# Side-chain swaps in an antibody against a pyridoxamine 5'-phosphate oxidase-like protein

The surface this antibody covers is a patch of strands and loops where charged side chains lie among aromatic ones. It belongs to a pyridoxamine 5'-phosphate oxidase-like protein from Actinomycetes, possibly a single domain of it. Nothing here is measured in a lab: every structure and outcome is a computed prediction.

The target sequence: MISLDTLALQRTVLLETRKRDGSWVATPVSIVADAGRAYFRSYDAAGKAKRLRNFPQVRVAPCTMRGRPTGPAVAGSARLLSDEEAAPVRRMLAAKHPVLHGRLVPALHRRKGWTTLHYELTLEPS

The starting antibody Fv: VH: QVQLVESGGGVVQPGGSLRLSCAASGFISSNDFMHWVRQVPGKGLEWVAIIPLPNGNSYYADSVQGRFTISRDNSKKTLFLRMNSLRAEDTAVYYCAKDSLRTPGFDYWGQGTLVTVSS VL: DIQMTQSPSTLSASVGDRVTITCRASQGISDYLAWYQQKPGKAPKLLIYKATSLQSGVPSRFSGSGSGTEFTLTITSLQPEDFATYYCQQYSSAPTFGQGTKVEIK

HC and LC mark the antibody's heavy and light chains, each numbered sequentially. Every round applies its swaps to the incumbent, the best design so far, and is judged against it.

## Round 1: HC D99E/LC S92Y

Could HC D99E/LC S92Y boost predicted binding? No, it likely reduces binding sharply.

In the starting design, HC Asp99 in CDR-H3 forms a salt bridge with target Arg18, and LC Ser92 in CDR-L3 makes backbone hydrogen bonds with target Lys19 and Ser23. Glutamate keeps the charge but reaches farther, while tyrosine adds a large ring. Either could disturb a close fit, but the variant has no reliable docked position to examine.

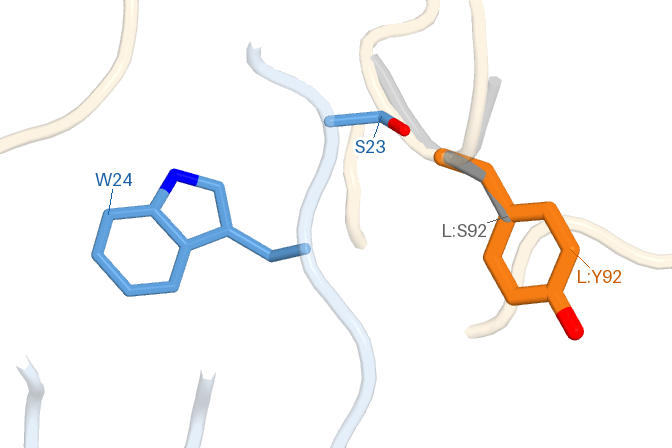
LC S92Y, laid onto the earlier design's pose near target Ser23 and Trp24, with the old side chain gray, the new one orange and target residues blue. The close-ups each come from a single predicted structure, whose polar contacts are dashed; the description keeps to bonds found in a majority of the models.

## Round 2: HC D99G

In what direction, if any, would HC D99G move predicted binding? Downward, and steeply.

Glycine removes the carboxylate that pairs with target Arg18, and the antibody no longer settles convincingly on the target. The salt bridge is probably an anchor, although glycine may also loosen the base of CDR-H3.

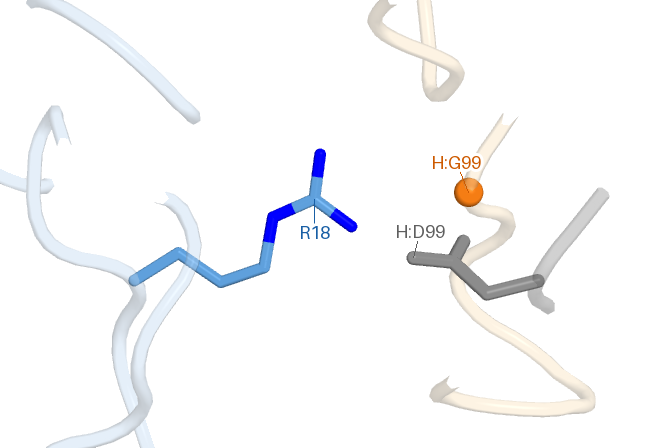
HC D99G beside target Arg18.

## Round 3: HC I50T/LC Y32H

Is predicted binding lower or higher after HC I50T/LC Y32H? Much lower.

HC Ile50 in CDR-H2 rests against target Asp21, and LC Tyr32 in CDR-L1 lies against target Trp24. Both replacements are smaller and more polar, and no trustworthy complex emerges. Lost packing is a plausible cause, but the blame cannot be divided between the swaps.

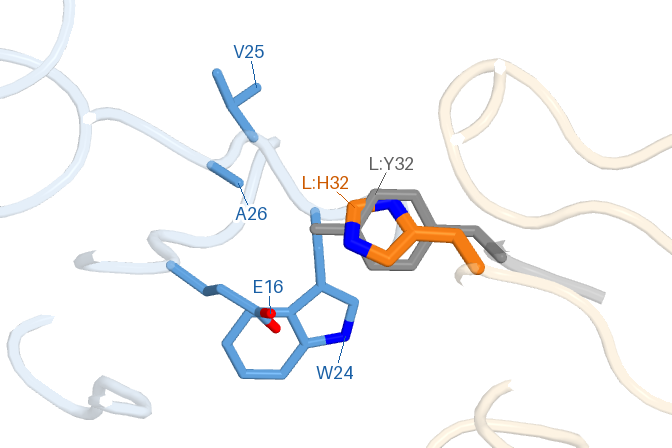
LC Y32H near target Glu16, Trp24, Val25 and Ala26.

## Round 4: HC N55S

Is HC N55S worth making? Probably, yes. A gain in binding is predicted.

HC Asn55 in CDR-H2 has no consistent contact with the target, and the smaller serine only grazes target Asn54 and Phe55. Such faint contact does not explain the gain. HC N55S is carried forward in the new incumbent.

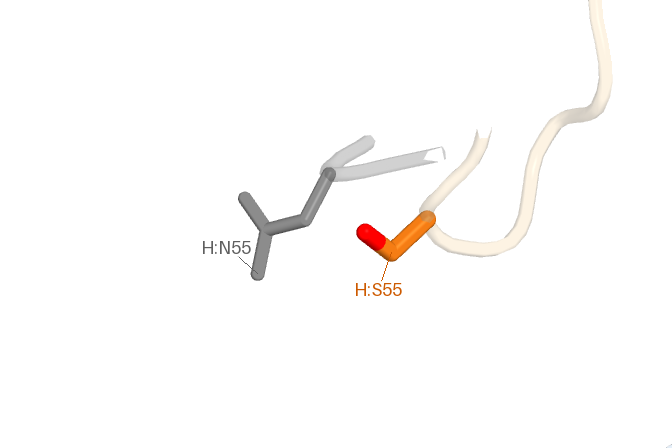
HC N55S, with no target residue close enough to be drawn.

## Round 5: HC F33R/LC A94D

Does HC F33R/LC A94D sacrifice predicted binding strength? Yes, a great deal of it.

HC Phe33 in CDR-H1 sits against target Arg18 and Phe55, while LC Ala94 in CDR-L3 makes a backbone hydrogen bond with target Asp21. The variant cannot be placed with confidence. Charge repulsion is a reasonable suspect for either swap, since one brings an arginine toward an arginine and the other an aspartate toward an aspartate.

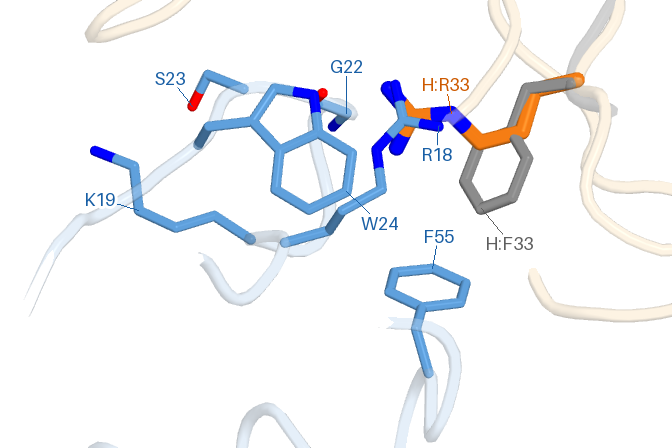
HC F33R, laid onto the earlier design's pose among target residues including Arg18, Trp24 and Phe55.

## Round 6: HC P54N/P104R

Is HC P54N/P104R expected to damage binding? It is; predicted binding suffers badly.

HC Pro54 in CDR-H2 just brushes target Gln57, and HC Pro104 in CDR-H3 leans on target Arg59. With both replaced, the docking becomes uncertain. Losing the prolines may relax their loops, and the new arginine may repel target Arg59, but this round cannot separate those effects.

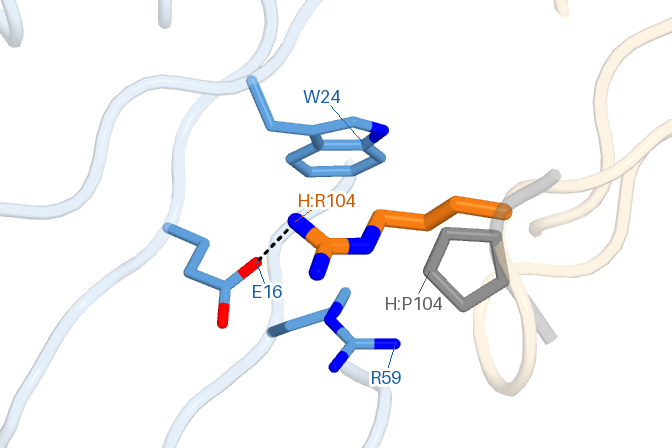
HC P104R near target Glu16, Trp24 and Arg59.

## Round 7: HC I50L

Could HC I50L boost predicted binding? Yes, it likely does.

Leucine rests against target Asp21 just as isoleucine does, so the contacts offer no clear explanation. The two side chains match in size and hydrophobicity but branch at different carbons, and leucine's shape may simply fit better. HC I50L joins HC N55S in the incumbent.

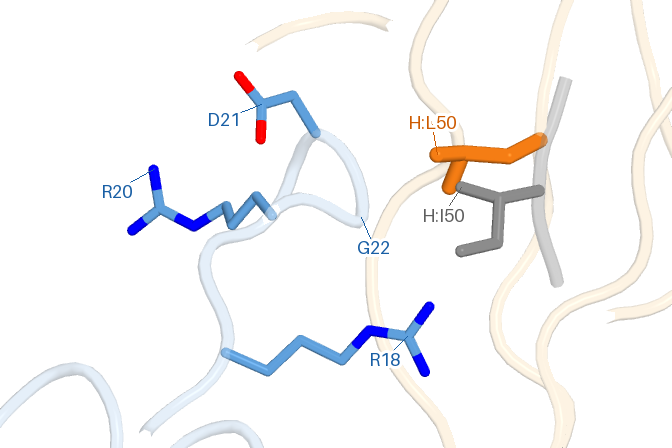
HC I50L near target Arg18, Arg20, Asp21 and Gly22.

## Round 8: HC N31D/LC A94P

Which way, if any, would HC N31D/LC A94P move predicted binding? Far downward.

HC Asn31 in CDR-H1 touches and hydrogen-bonds to target Gln57, and LC Ala94 has its backbone bond to target Asp21. Aspartate introduces a negative charge near target Glu124, while proline has no backbone NH to donate. Either change could account for the lack of a credible bound arrangement.

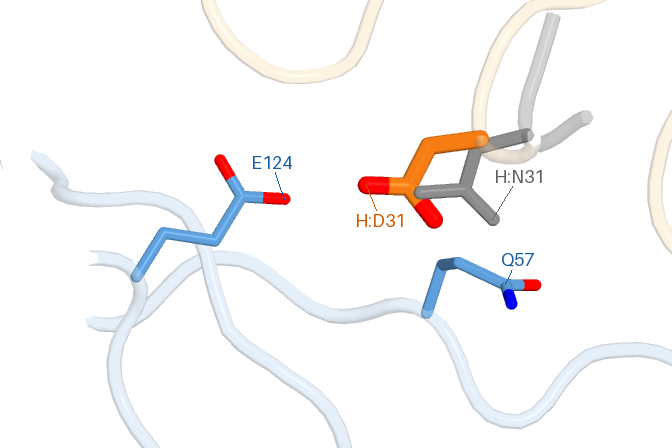
HC N31D near target Gln57 and Glu124.

## Round 9: LC Y32N

Is predicted binding lower or higher after LC Y32N? Lower, by a wide margin.

In the incumbent, the ring of LC Tyr32 contacts target Glu16 and Trp24. Asparagine is too short to supply the same broad surface, and the modelled complex becomes unreliable. This single swap suggests that the large ring matters, which is also consistent with the histidine variant in round 3.

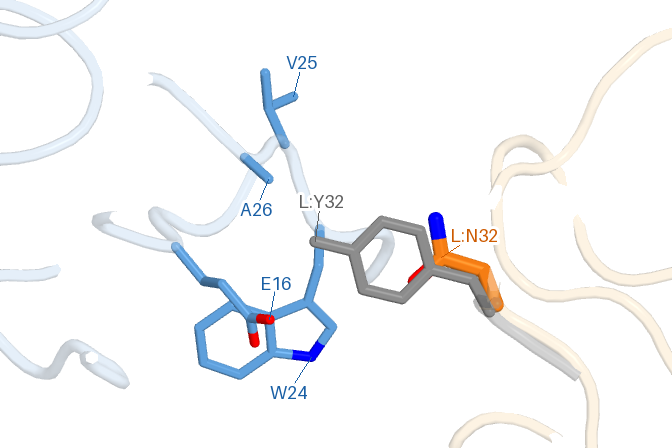
LC Y32N, laid onto the earlier design's pose near target Glu16, Trp24, Val25 and Ala26.

## Round 10: HC N31F

Would HC N31F be worthwhile? Probably not; binding is predicted to fall.

Phenylalanine still lies against target Gln57 but cannot make the hydrogen bond that HC Asn31 provides. In this design the ring finds no new partner, so it appears to give up a polar contact for little in return.

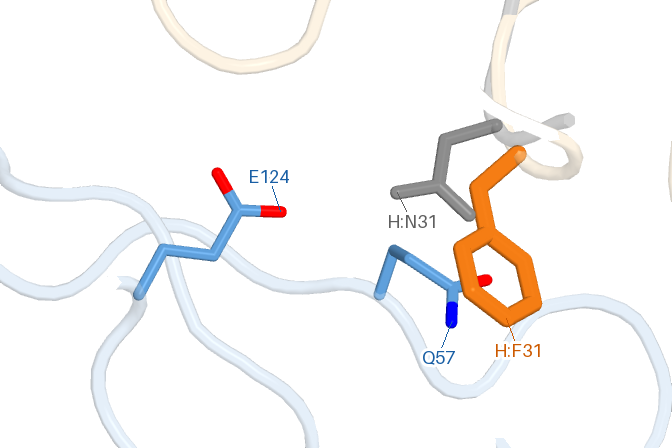
HC N31F near target Gln57 and Glu124.

## Round 11: HC P52S

Does HC P52S sacrifice predicted binding strength? No, strength is about the same.

Serine keeps the contact that HC Pro52, in CDR-H2, makes with target Phe55. Nearby, HC Asn57 gains a hydrogen bond to the backbone of target Arg20 and also meets target Phe55. These additions may offset the loss of proline's rigidity. With no clear gain, the incumbent keeps its proline.

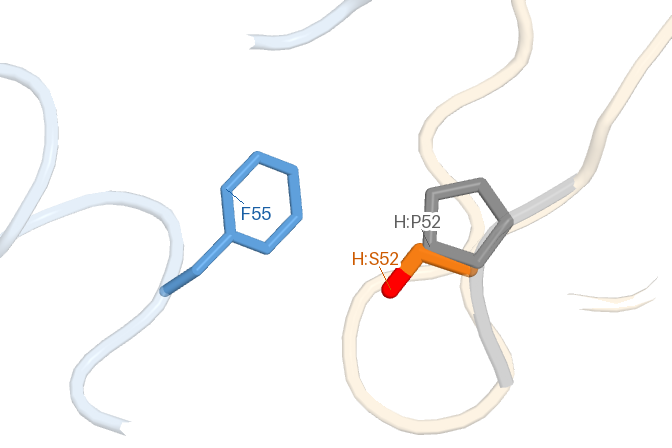
HC P52S beside target Phe55.

## Round 12: HC T103Q

Is HC T103Q predicted to damage binding? It is, and severely.

At this CDR-H3 position, threonine and glutamine alike make only glancing contact with target Arg59, so the contacts leave the drop unexplained. One possibility is that the branched threonine helps shape the loop for its neighbours, which engage the target directly.

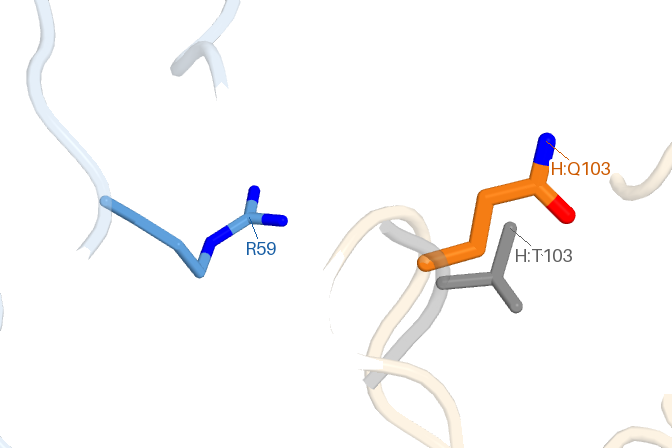
HC T103Q beside target Arg59.

## Round 13: HC D99E/P104Y

Could HC D99E/P104Y boost predicted binding? No, a large reduction is likely.

HC Asp99 pairs with target Arg18, and HC Pro104 fits against target Trp24 and Arg59. Both swaps enlarge CDR-H3 side chains, and no dependable binding mode is found. Crowding is plausible. HC D99E also features in round 1, but with a second swap present both times, its own cost is unknown.

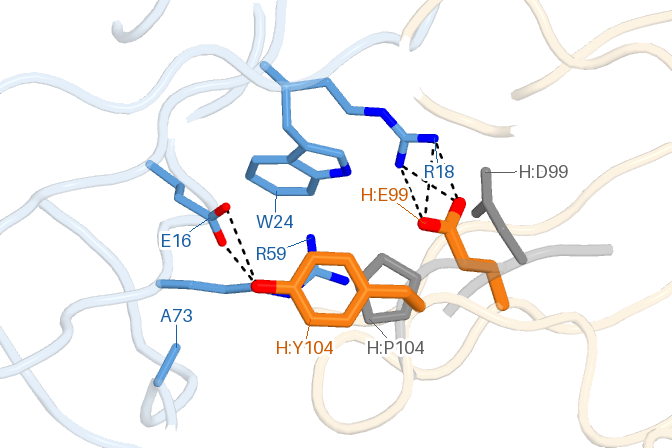
HC D99E/P104Y near target Glu16, Arg18, Trp24, Arg59 and Ala73.

## Round 14: HC L50Y/Y59R

In what direction, if any, would HC L50Y/Y59R move predicted binding? Strongly downward.

HC Leu50 and HC Tyr59 both press on target Asp21 from CDR-H2. An arginine could in principle pair with that aspartate, but target Arg20 is next door, and tyrosine needs more room than leucine. The variant's placement is too uncertain to show whether charge or bulk is responsible.

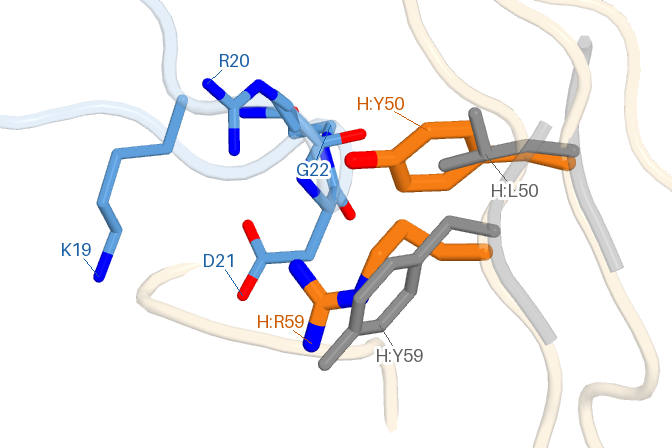
HC L50Y/Y59R, laid onto the earlier design's pose near target Lys19, Arg20, Asp21 and Gly22.

## Round 15: HC N31F/P54W

Is predicted binding lower or higher after HC N31F/P54W? Higher.

HC Pro54 makes no lasting target contact in the incumbent, whereas tryptophan spreads over target Pro56, Gln57 and Ser77. HC Phe31 again gives up the hydrogen bond to target Gln57, but now lies against target Gly76, Ser77 and Glu124 as well as Gln57.

The surroundings adjust too. HC Ser29 gains a hydrogen bond to target Glu124, though HC Asp32 comes close to that same negative charge. HC Phe33 picks up target Gln57 and leaves Gly22, and HC Arg102 loses its hydrogen bond to the backbone of target Pro125.

Since HC N31F alone is predicted to weaken binding, the gain seems to depend on the tryptophan, perhaps because it helps seat the phenylalanine. HC P54W is not tested alone, so the pair shares the credit. Both swaps enter the incumbent.

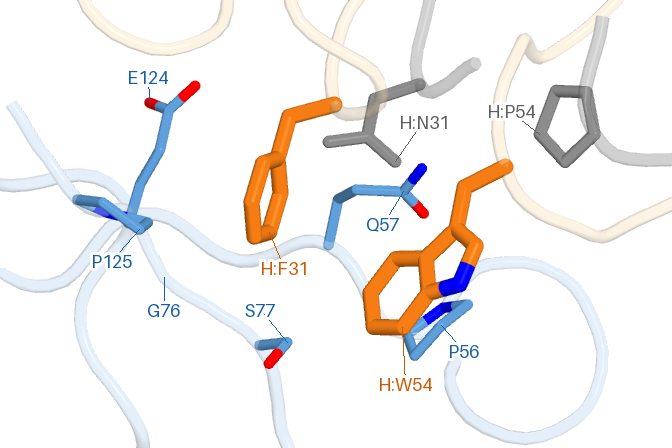
HC N31F/P54W near target Pro56, Gln57, Gly76, Ser77, Glu124 and Pro125.

## Round 16: HC P52S

Is HC P52S worth making on this incumbent? Probably not; binding is predicted to fall a long way.

HC Pro52 sits against target Phe55, but serine now scarcely reaches it. HC Trp54 also loses target Ser77, HC Asn57 loses its backbone hydrogen bond with target Asn54, and LC Ala94 stops packing against target Asp21. The same swap is neutral in round 11, so proline's stiffness may matter more once CDR-H2 has a tryptophan to position.

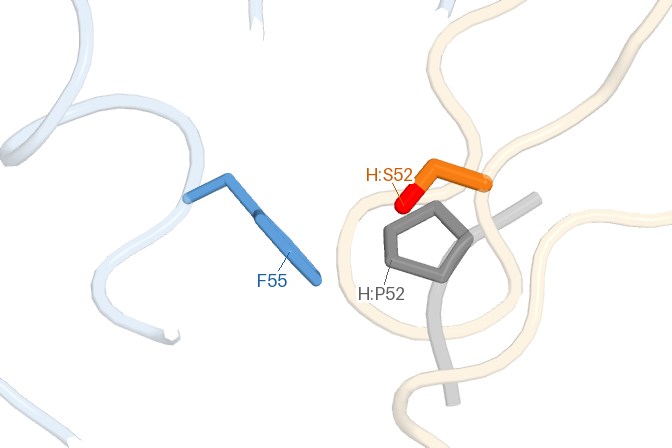
HC P52S next to target Phe55.

## Round 17: HC W54L

Does HC W54L sacrifice predicted binding strength? Yes, heavily.

Leucine retains target Pro56 and Gln57 but misses Ser77. HC Phe31 gains a backbone hydrogen bond with target Gln57, while across the interface LC Tyr91 loses its backbone-to-backbone bond with target Trp24. Hydrophobicity alone seems insufficient here: tryptophan's broad ring may help set the angle of the whole antibody.

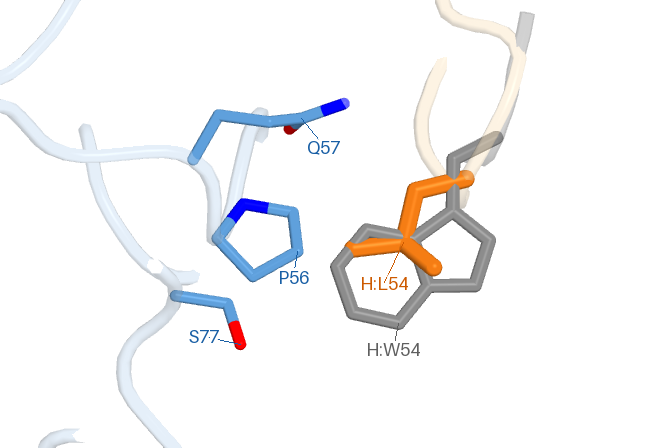
HC W54L near target Pro56, Gln57 and Ser77.

## The resulting design

The best design overall comes from round 15 and carries HC N31F/I50L/P54W/N55S. It is predicted to bind far better than the start, although its modelled interface is only moderately confident.

Its sequence: VH: QVQLVESGGGVVQPGGSLRLSCAASGFISSFDFMHWVRQVPGKGLEWVALIPLWSGNSYYADSVQGRFTISRDNSKKTLFLRMNSLRAEDTAVYYCAKDSLRTPGFDYWGQGTLVTVSS VL: DIQMTQSPSTLSASVGDRVTITCRASQGISDYLAWYQQKPGKAPKLLIYKATSLQSGVPSRFSGSGSGTEFTLTITSLQPEDFATYYCQQYSSAPTFGQGTKVEIK

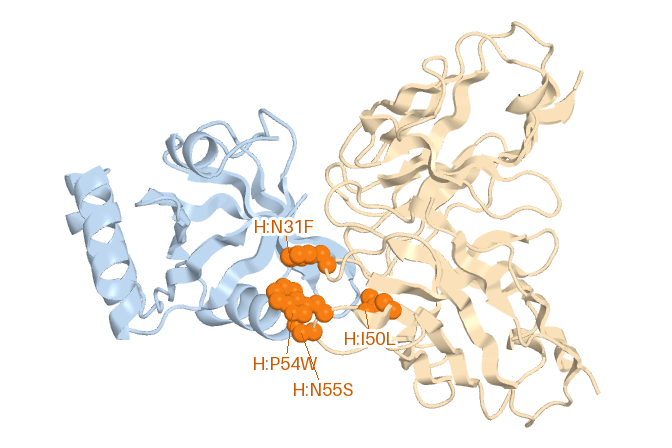
The whole final complex, with the target pale blue, the antibody pale orange and side chains that differ from the start shown as orange spheres.

## What this target wants from a binder

The predictions favor an aspartate at HC 99 to pair with target Arg18, and a tyrosine at LC 32 against target Glu16 and Trp24. They also favor HC Phe31 and HC Trp54 together over the patch around target Gln57 and Ser77, with HC Pro52 kept against target Phe55. Leucine is preferred at HC 50, beside target Asp21, as are serine at HC 55 and threonine at HC 103, though the reasons are less clear.

Other contacts support the modelled interface without being tested singly. HC Phe33 meets target Arg18 and Phe55, HC Leu101 and HC Pro104 lie against the target's strands, and HC Tyr59 covers target Arg20 and Asp21. HC Arg102 and LC Lys50 supply positive charges for target Glu124 and Glu16, respectively. LC Tyr91 and LC Ala94 hold target Trp24 and Asp21 through backbone hydrogen bonds.

The predictions argue against removing the HC 99 charge, shrinking the rings at LC 32 or HC 54, or adding HC Phe31 by itself. Less certainly, they discourage extra bulk in CDR-H3 and new charges facing like charges. Even a swap that looks neutral in one design needs checking again once its neighbours change.